# Designing a minibinder for DNA binding protein VP5

The target is DNA binding protein VP5, from Gokushovirinae environmental samples.

Target sequence: MARYLVCAVRDAAIKAFNTPMYFRTREEAIRSFGDAVRDSKNADFANHASDYSMWYLGDWDDNGSLSPLSSPDCLIQAVDCLERISS

Starting binder: SREEVRRLQEILGELERLVAAGEFDKEAGRRAQKEILEIAEKLSGRPPSFAVIILKRLARELAEADLEEAREALKLFGLNYQAVIEDVKSQ

Here is the predicted structure of the unmutated complex.
């Protein structure tokens, strides 16, 4: 049995979450979001970075159990990923 | 892009064959990483695209994976597969 974190990017400009994704840990979700953020063309992203953040929504396991959090938990904002770039 | 979907499906099919045969090795992982990152680079638009996030994770995992880690990476990717394919197709 494997258990996954269900996470999604929130776009504040449209007040909506994107398609949920599955991660094994909070650190994996943060790392993966940050990699994508840092790889973007900076001009477009810098203009809109304050709109995007990665959120932890709940847990899923491969037995079909979905356990939503009582409220979404913000893991990191895109602007923080740009300021904390590791080479 | 239908071309990038086809490329991704070919890469995944080869990886599944290698893992099932117990033939996945570091060279296969590094080759997969390169090809997946090339696909991710062609996905334009505003970050963070769903497909870019997941494809970059997969590429990173495969580059350093042994056989069992590759099996787990492909299993995790499978949970996101349909959403990734639709996102890649739409771009």
């Amino acid at each position: 049995m494997a258990r996954y974190l269900v996470c999604a990017v929130r776009d504040a400009a449209i007040k909506a979450f994107n398609t949920p994704m599955y991660f094994r840990t909070r650190e994996e979700a943060i790392r993966s979001f940050g990699d994508a953020v840092r790889d973007s063309k900076n001009a477009d992203f810098a203009n809109h970075a304050s709109d995007y953040s990665m959120w932890y929504l709940g847990d899923w396991d491969d037995n079909g159990s979905l356990s939503p959090l009582s409220s979404p938990d913000c893991l990191i904002q895109a602007v923080d990923c740009l300021e904390r770039i590791s080479s | 892009s239908r071309e990038e979907v086809r490329r991704l499906q070919e890469i995944l099919g080869e990886l599944e064959r290698l893992v099932a045969a117990g033939e996945f090795d570091k060279e296969a992982g590094r080759r997969a990483q390169k090809e997946i990152l090339e696909i991710a680079e062609k996905l334009s638009g505003r970050p963070p695209s769903f497909a870019v996030i997941i494809l970059k994770r997969l590429a990173r995992e495969l580059a350093e994976a042994d056989l069992e880690e590759a099996r787990e990476a492909l299993k995790l990717f499978g949970l996101n597969y349909q959403a990734v394919i639709e996102d890649v197709k739409s771009q």

Every structure and effect described here is computed, and none has experimental confirmation.

## The faces of binder helices 3 and 4

The first variant combines I53F and R57E in helix 3. Binder I53 rests against target M21, F23, S32, F33 and A36. Binder R57 touches target F23, hydrogen-bonds to the Y22 backbone and forms a salt bridge with E28. Given both edits, the binder will likely bind no differently. F53 touches only target A36, while E57 meets S32 and sits near the like-charged D35. These contacts do not explain the tie, and the starting design remains the running best.

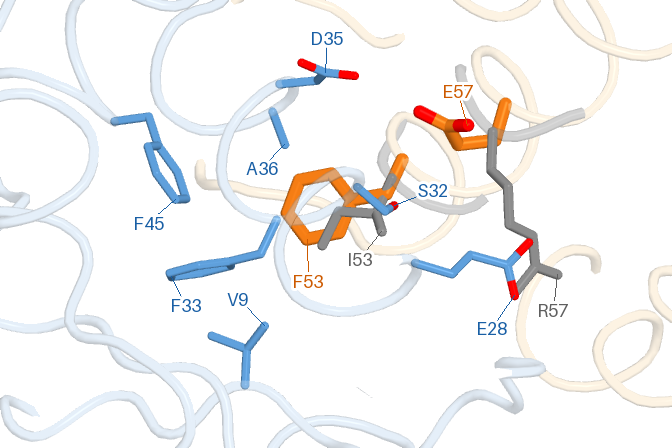
I53F and R57E near target E28, S32, D35 and A36, with old side chains gray, new ones orange and target residues blue. Dashes in these pictures mark polar contacts in a single prediction; the discussion ignores those that don't recur across predictions.

Next comes L76M in helix 4, where leucine lies against target Y4, Y22 and R24. Predicted binding is essentially unaffected. Methionine keeps Y4 and R24 and trades Y22 for F23, so another flexible, nonpolar chain seems acceptable. The running best keeps leucine.

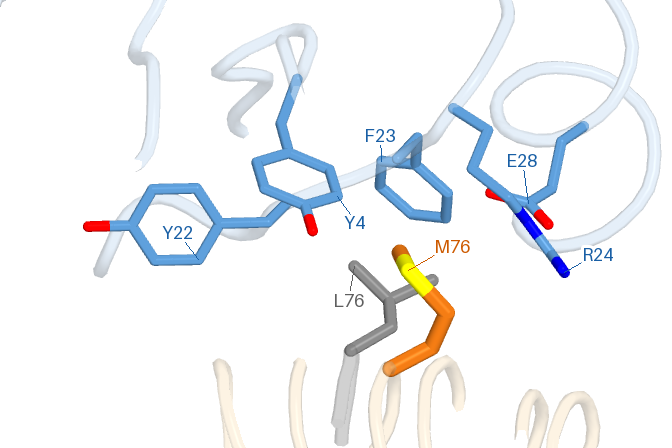
L76M with target Y4, Y22, F23 and R24.

## The binder loop and the start of helix 3

P48L and F50M arrive together. Binder P48, in the loop, touches only target F45, and binder F50, in helix 3, covers target T19 and M21. The pair is predicted to be strongly favorable for binding. M50 keeps the same partners, while L48 reaches target F33, A36, V37, F45 and Y52. Filling this hydrophobic patch plausibly drives the gain, though neither edit is tested alone. Both enter the running best.

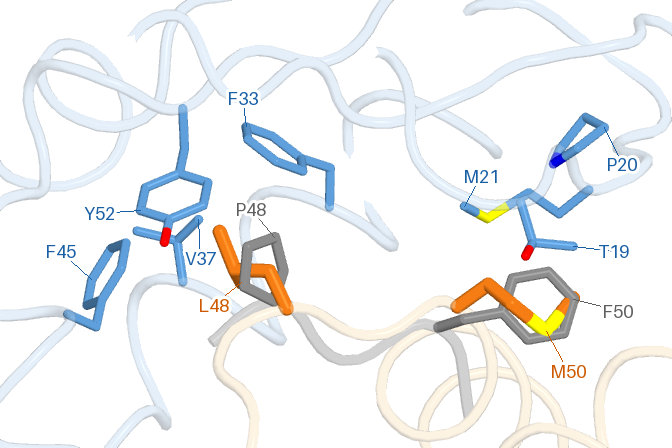
P48L and F50M with target T19, M21, F33, V37, F45 and Y52.

## Helix 4 and the target strands

L79E replaces a binder leucine that contacts target Y4 and Y22. The modelled interaction loses strength against the running best. Glutamate retains only Y4, and a carboxylate is probably a poor cover for these aromatic rings. L79 stays.

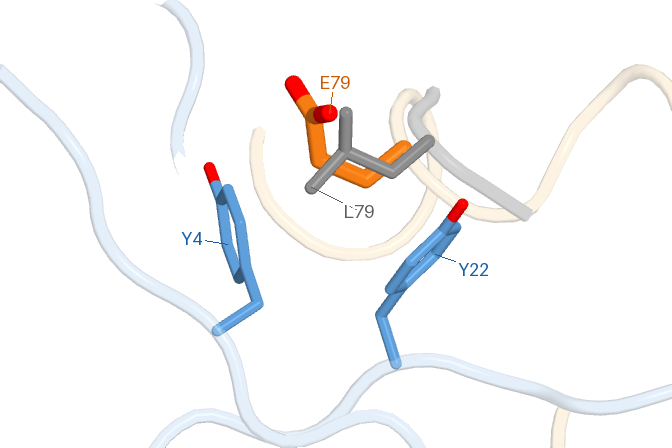
L79E beside target Y4 and Y22.

I54V and L76G both shorten binder side chains. I54 touches target M21 and F23, and L76 now touches Y4, Y22, F23 and R24. The direction of predicted binding is sharply downward. Valine loses F23, and glycine makes no lasting contact. Lost packing and glycine's weak helix propensity may both contribute, but the edits cannot be separated. Neither is kept.

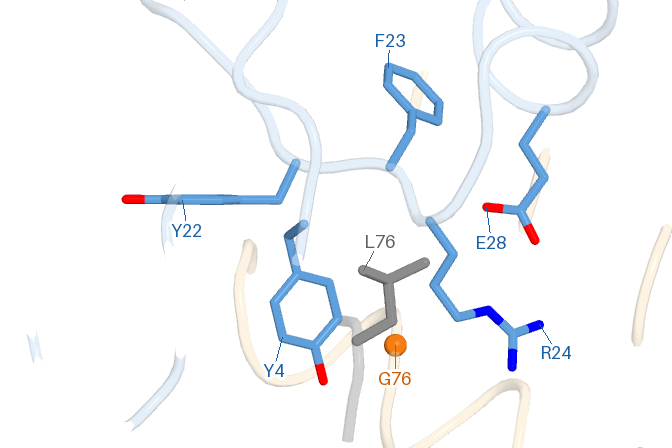
L76G with target Y4, Y22, F23 and R24.

Binder N80 lies against target Y22 and hydrogen-bonds to its backbone. With N80W, the binder will likely bind far worse. No reliable bound arrangement emerges, so there are no new contacts to read. Tryptophan may simply be too large, and the edit is dropped.

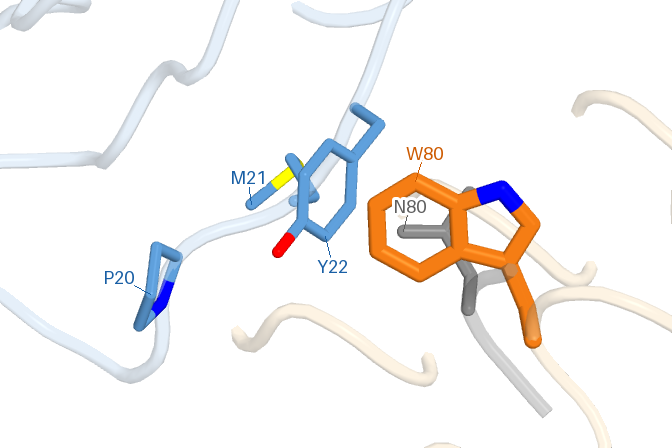
N80W by target P20, M21 and Y22.

N80L replaces the same Y22-bonded asparagine with a residue of similar size. Computed binding is diminished. Leucine touches target M21 and Y22 but cannot make the hydrogen bond, suggesting that nonpolar contact is no substitute for the amide. N80 stays.

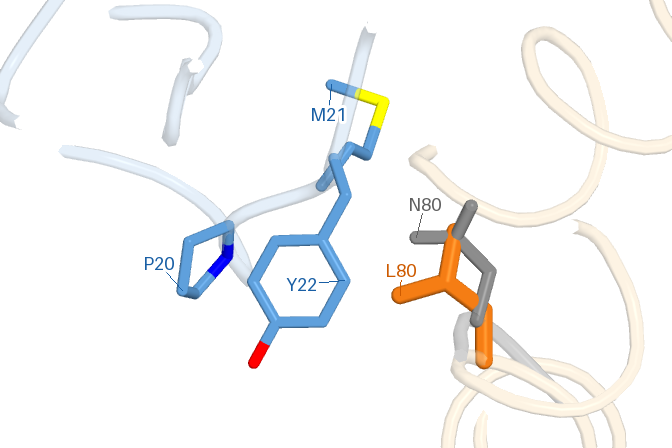
L80 in place of N80, near target P20, M21 and Y22.

L76K puts a charge where leucine meets target Y4, Y22, F23 and R24. It is predicted to be unfavorable for binding. Lysine touches R24 and forms a salt bridge with target E28, but leaves the aromatic residues, and binder E61 loses its bridge to R24. The new ion pair apparently does not repay these losses, so the edit is discarded.

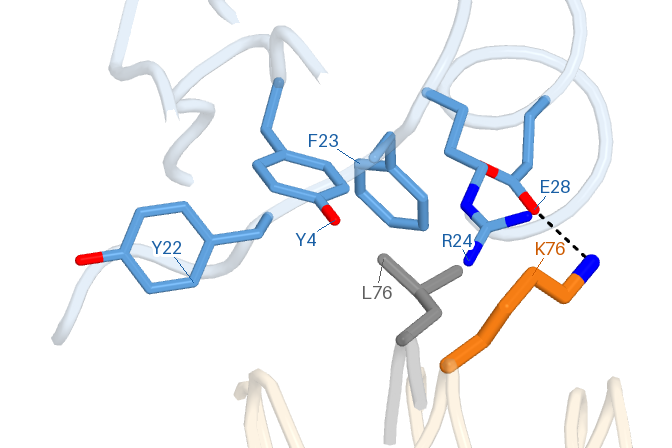
L76K among target Y4, Y22, F23, R24 and E28.

E72Y changes a binder glutamate that only grazes target R24. The predicted interaction is much weaker than that of the running best. Tyrosine settles against R24, while binder L48 loses target A36 and binder I54 loses F23. The ring may shift the binder, or the negative charge may matter near R24; the contacts do not settle it. E72 is retained.

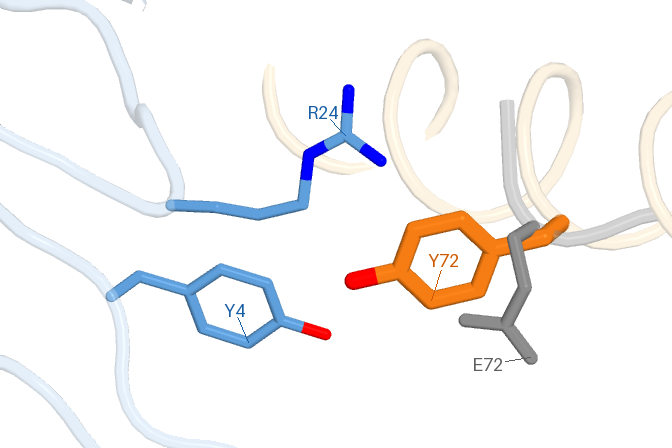
E72Y with target Y4 and R24.

## Helix 3 and the neighboring loop

Consider R57A. In the running best, binder R57 touches target S32 and forms a salt bridge with E28, but also lies near the positive R24 and R31. Predicted binding moves upward. Alanine just brushes S32, and the backbone of binder G45 gains a hydrogen bond to target N42. Relief from repulsion may outweigh the lost bridge. The earlier R57E tie need not conflict with this, since it placed a negative charge near target D35 and came with I53F. R57A joins the running best.

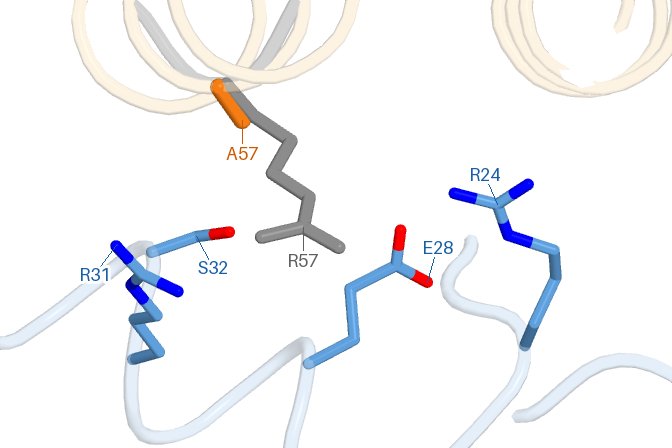
R57A with target R24, E28, R31 and S32.

I53P is paired with N80L. Binder I53 now contacts target M21 and S32, and binder N80 still bonds to the Y22 backbone. Given these edits, the binder will likely bind much worse. The prediction finds no dependable placement. N80L was already unfavorable alone, and proline probably adds to the damage by distorting helix 3. Both are dropped.

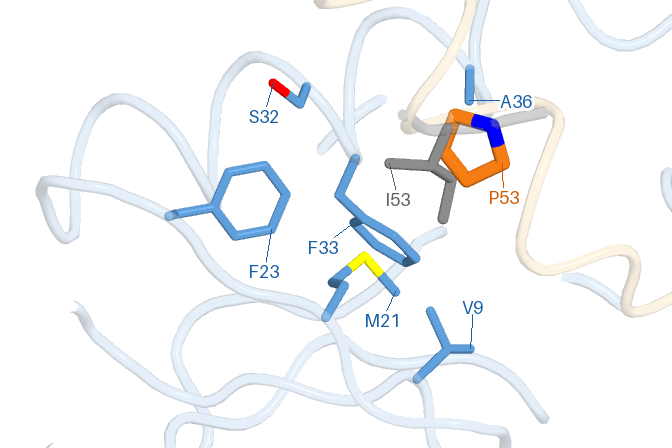
I53P near target M21, F23, S32 and A36, with the variant laid onto the earlier design's pose.

The next variant joins P47R and R60N. Binder P47 rests on target F45, while binder R60 lies against the like-charged target R31 and forms a salt bridge with D35. Modelled binding is diminished. R47 only skims target Y52, and N60 hardly reaches D35. Either lost contact could be responsible, and the running best is unchanged.

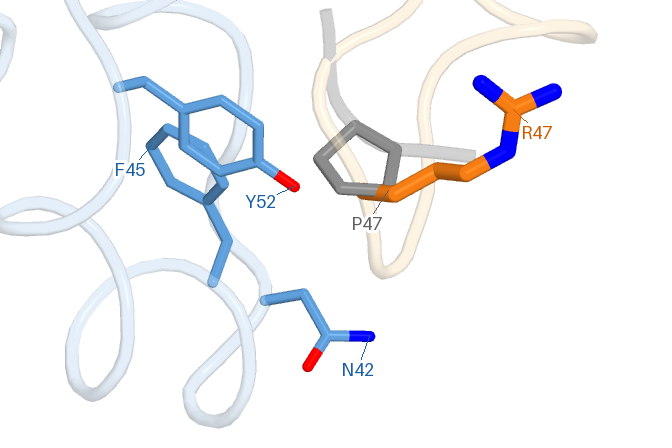
P47R with target N42, F45 and Y52.

## Side-chain size and charge across the interface

L76F introduces a ring where binder leucine contacts target Y4, Y22, F23 and R24. It is predicted to be strongly unfavorable. Phenylalanine keeps the last three and reaches E28, but loses Y4. Because methionine is tolerated, shape seems to matter along with hydrophobicity, and a rigid ring may fit poorly. Leucine stays.

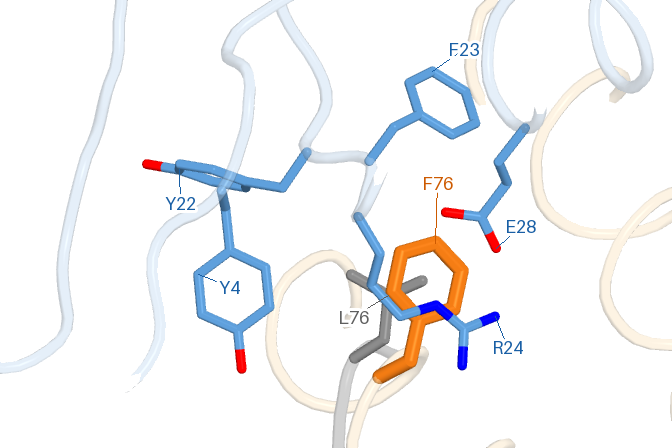
L76F against target Y4, Y22, F23, R24 and E28.

E41N and P47F alter binder E41, a helix 2 residue with no stable target contact, and binder P47, which touches target F45. The computed interaction keeps about the strength of the running best. N41 also stays clear of the target. F47 adds target S40 and Y52, but the bond from binder G45 to target N42 disappears. These changes may cancel, and neither edit is adopted.

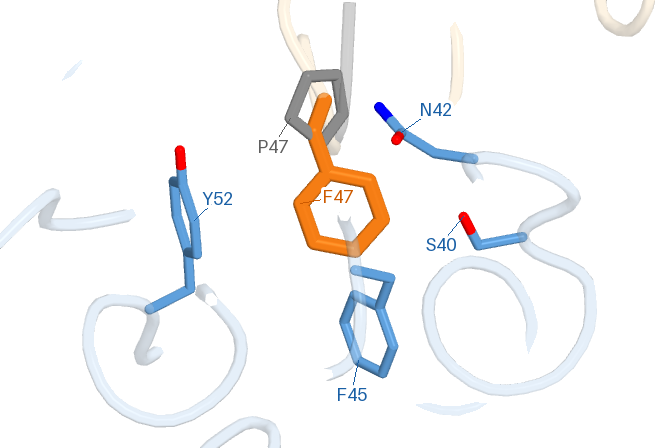
P47F with target S40, N42, F45 and Y52.

E61F replaces a helix 3 glutamate that forms a salt bridge with target R24 and sits near the like-charged E28. Predicted binding goes downward. Phenylalanine touches R24 without pairing with its charge, and binder I54 and L76 both lose target F23. The bridge probably helps seat the helix, and E61 is kept.

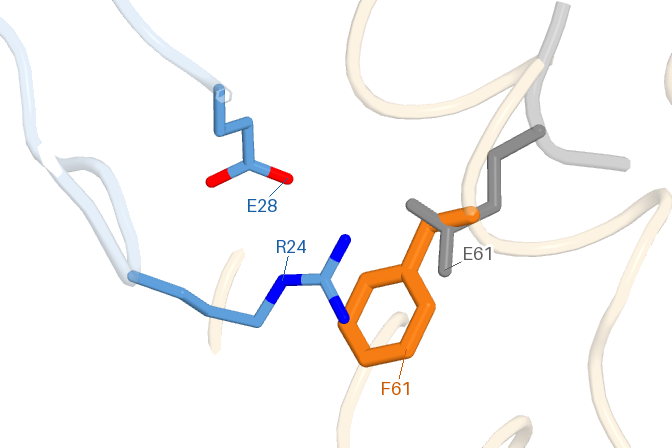
E61F beside target R24 and E28.

N80R lengthens the binder residue that touches target Y22 and bonds to its backbone. With this edit, the binder will likely bind far worse. Arginine keeps the hydrogen bond, touches target M21 and forms a salt bridge with E28, yet binder M50 loses T19 and binder I53 loses M21. Taken with tryptophan and leucine, this suggests that the position needs compact size as well as a hydrogen bond. N80 remains.

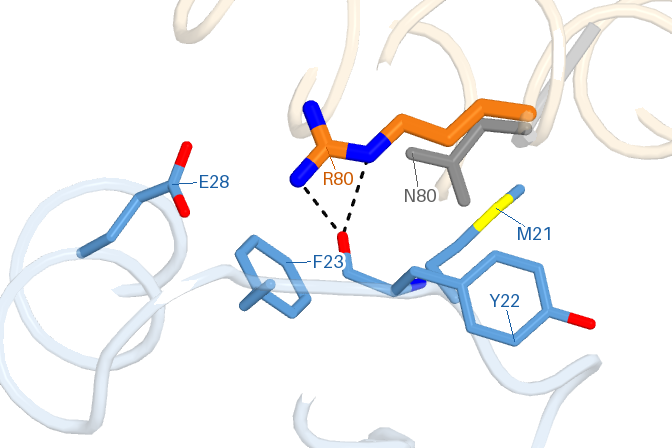
N80R with target M21, Y22, F23 and E28.

M50F and I54K are examined together. Binder M50 covers target T19 and M21, and binder I54 contacts M21 and F23. Predicted binding is diminished. Both replacements keep those partners, and K54 adds a hydrogen bond to the target Y22 backbone, so the contacts alone give no explanation. Burying a charge may be costly, or phenylalanine may suit position 50 less well. Neither edit is carried forward.

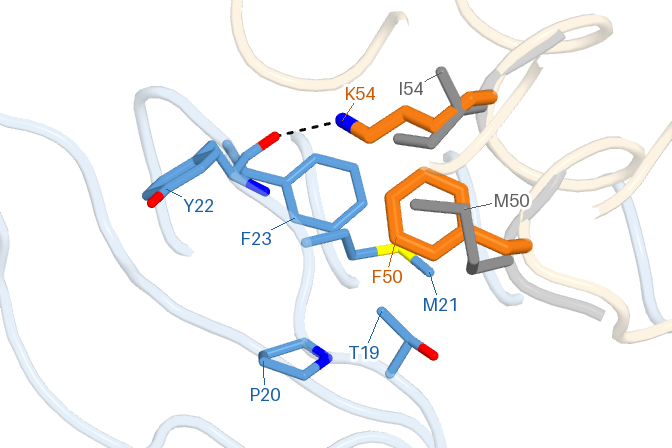
I54K and M50F with target T19, M21, Y22 and F23.

## What the target wants from a binder

The best design overall carries P48L, F50M and R57A. It is predicted to bind far better than the starting design, and its interface is modelled with confidence.

Final binder: SREEVRRLQEILGELERLVAAGEFDKEAGRRAQKEILEIAEKLSGRPLSMAVIILKALARELAEADLEEAREALKLFGLNYQAVIEDVKSQ

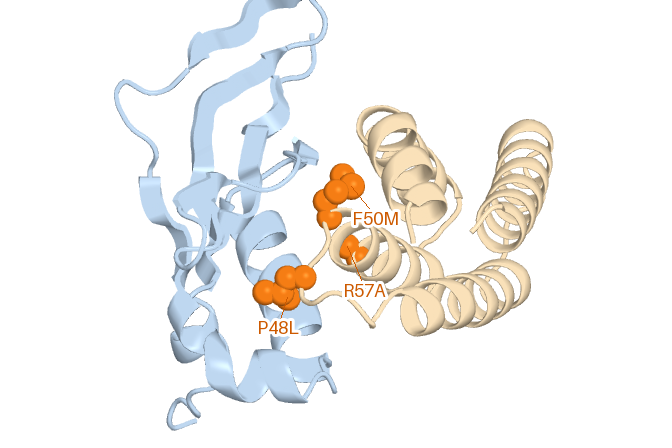
The whole final complex, with the target pale blue, the binder pale orange and side chains that differ from the start as orange spheres.

The predictions favor nonpolar binder side chains over the target's hydrophobic surfaces. L48 fills the patch around target F33, V37, F45 and Y52, with P47 alongside. M50, I53 and I54 gather around target M21, while L76 and L79 cover target Y4 and Y22. Position 76 accepts leucine or methionine.

Among polar contacts, they favor a compact asparagine at binder position 80, bonded to the target Y22 backbone, and glutamates at 61 and 72 near target R24. Binder K56 and R60 pair with target D39 and D35, although neither is tested alone. At position 57, alanine is preferred to an arginine flanked by positive target residues.

The predictions disfavor rings at binder positions 61, 72, 76 and 80, charges at 76, 79 and 80, and probably glycine or proline within the contacting helices. An added salt bridge or hydrogen bond does not by itself improve predicted binding, especially when existing packing is lost.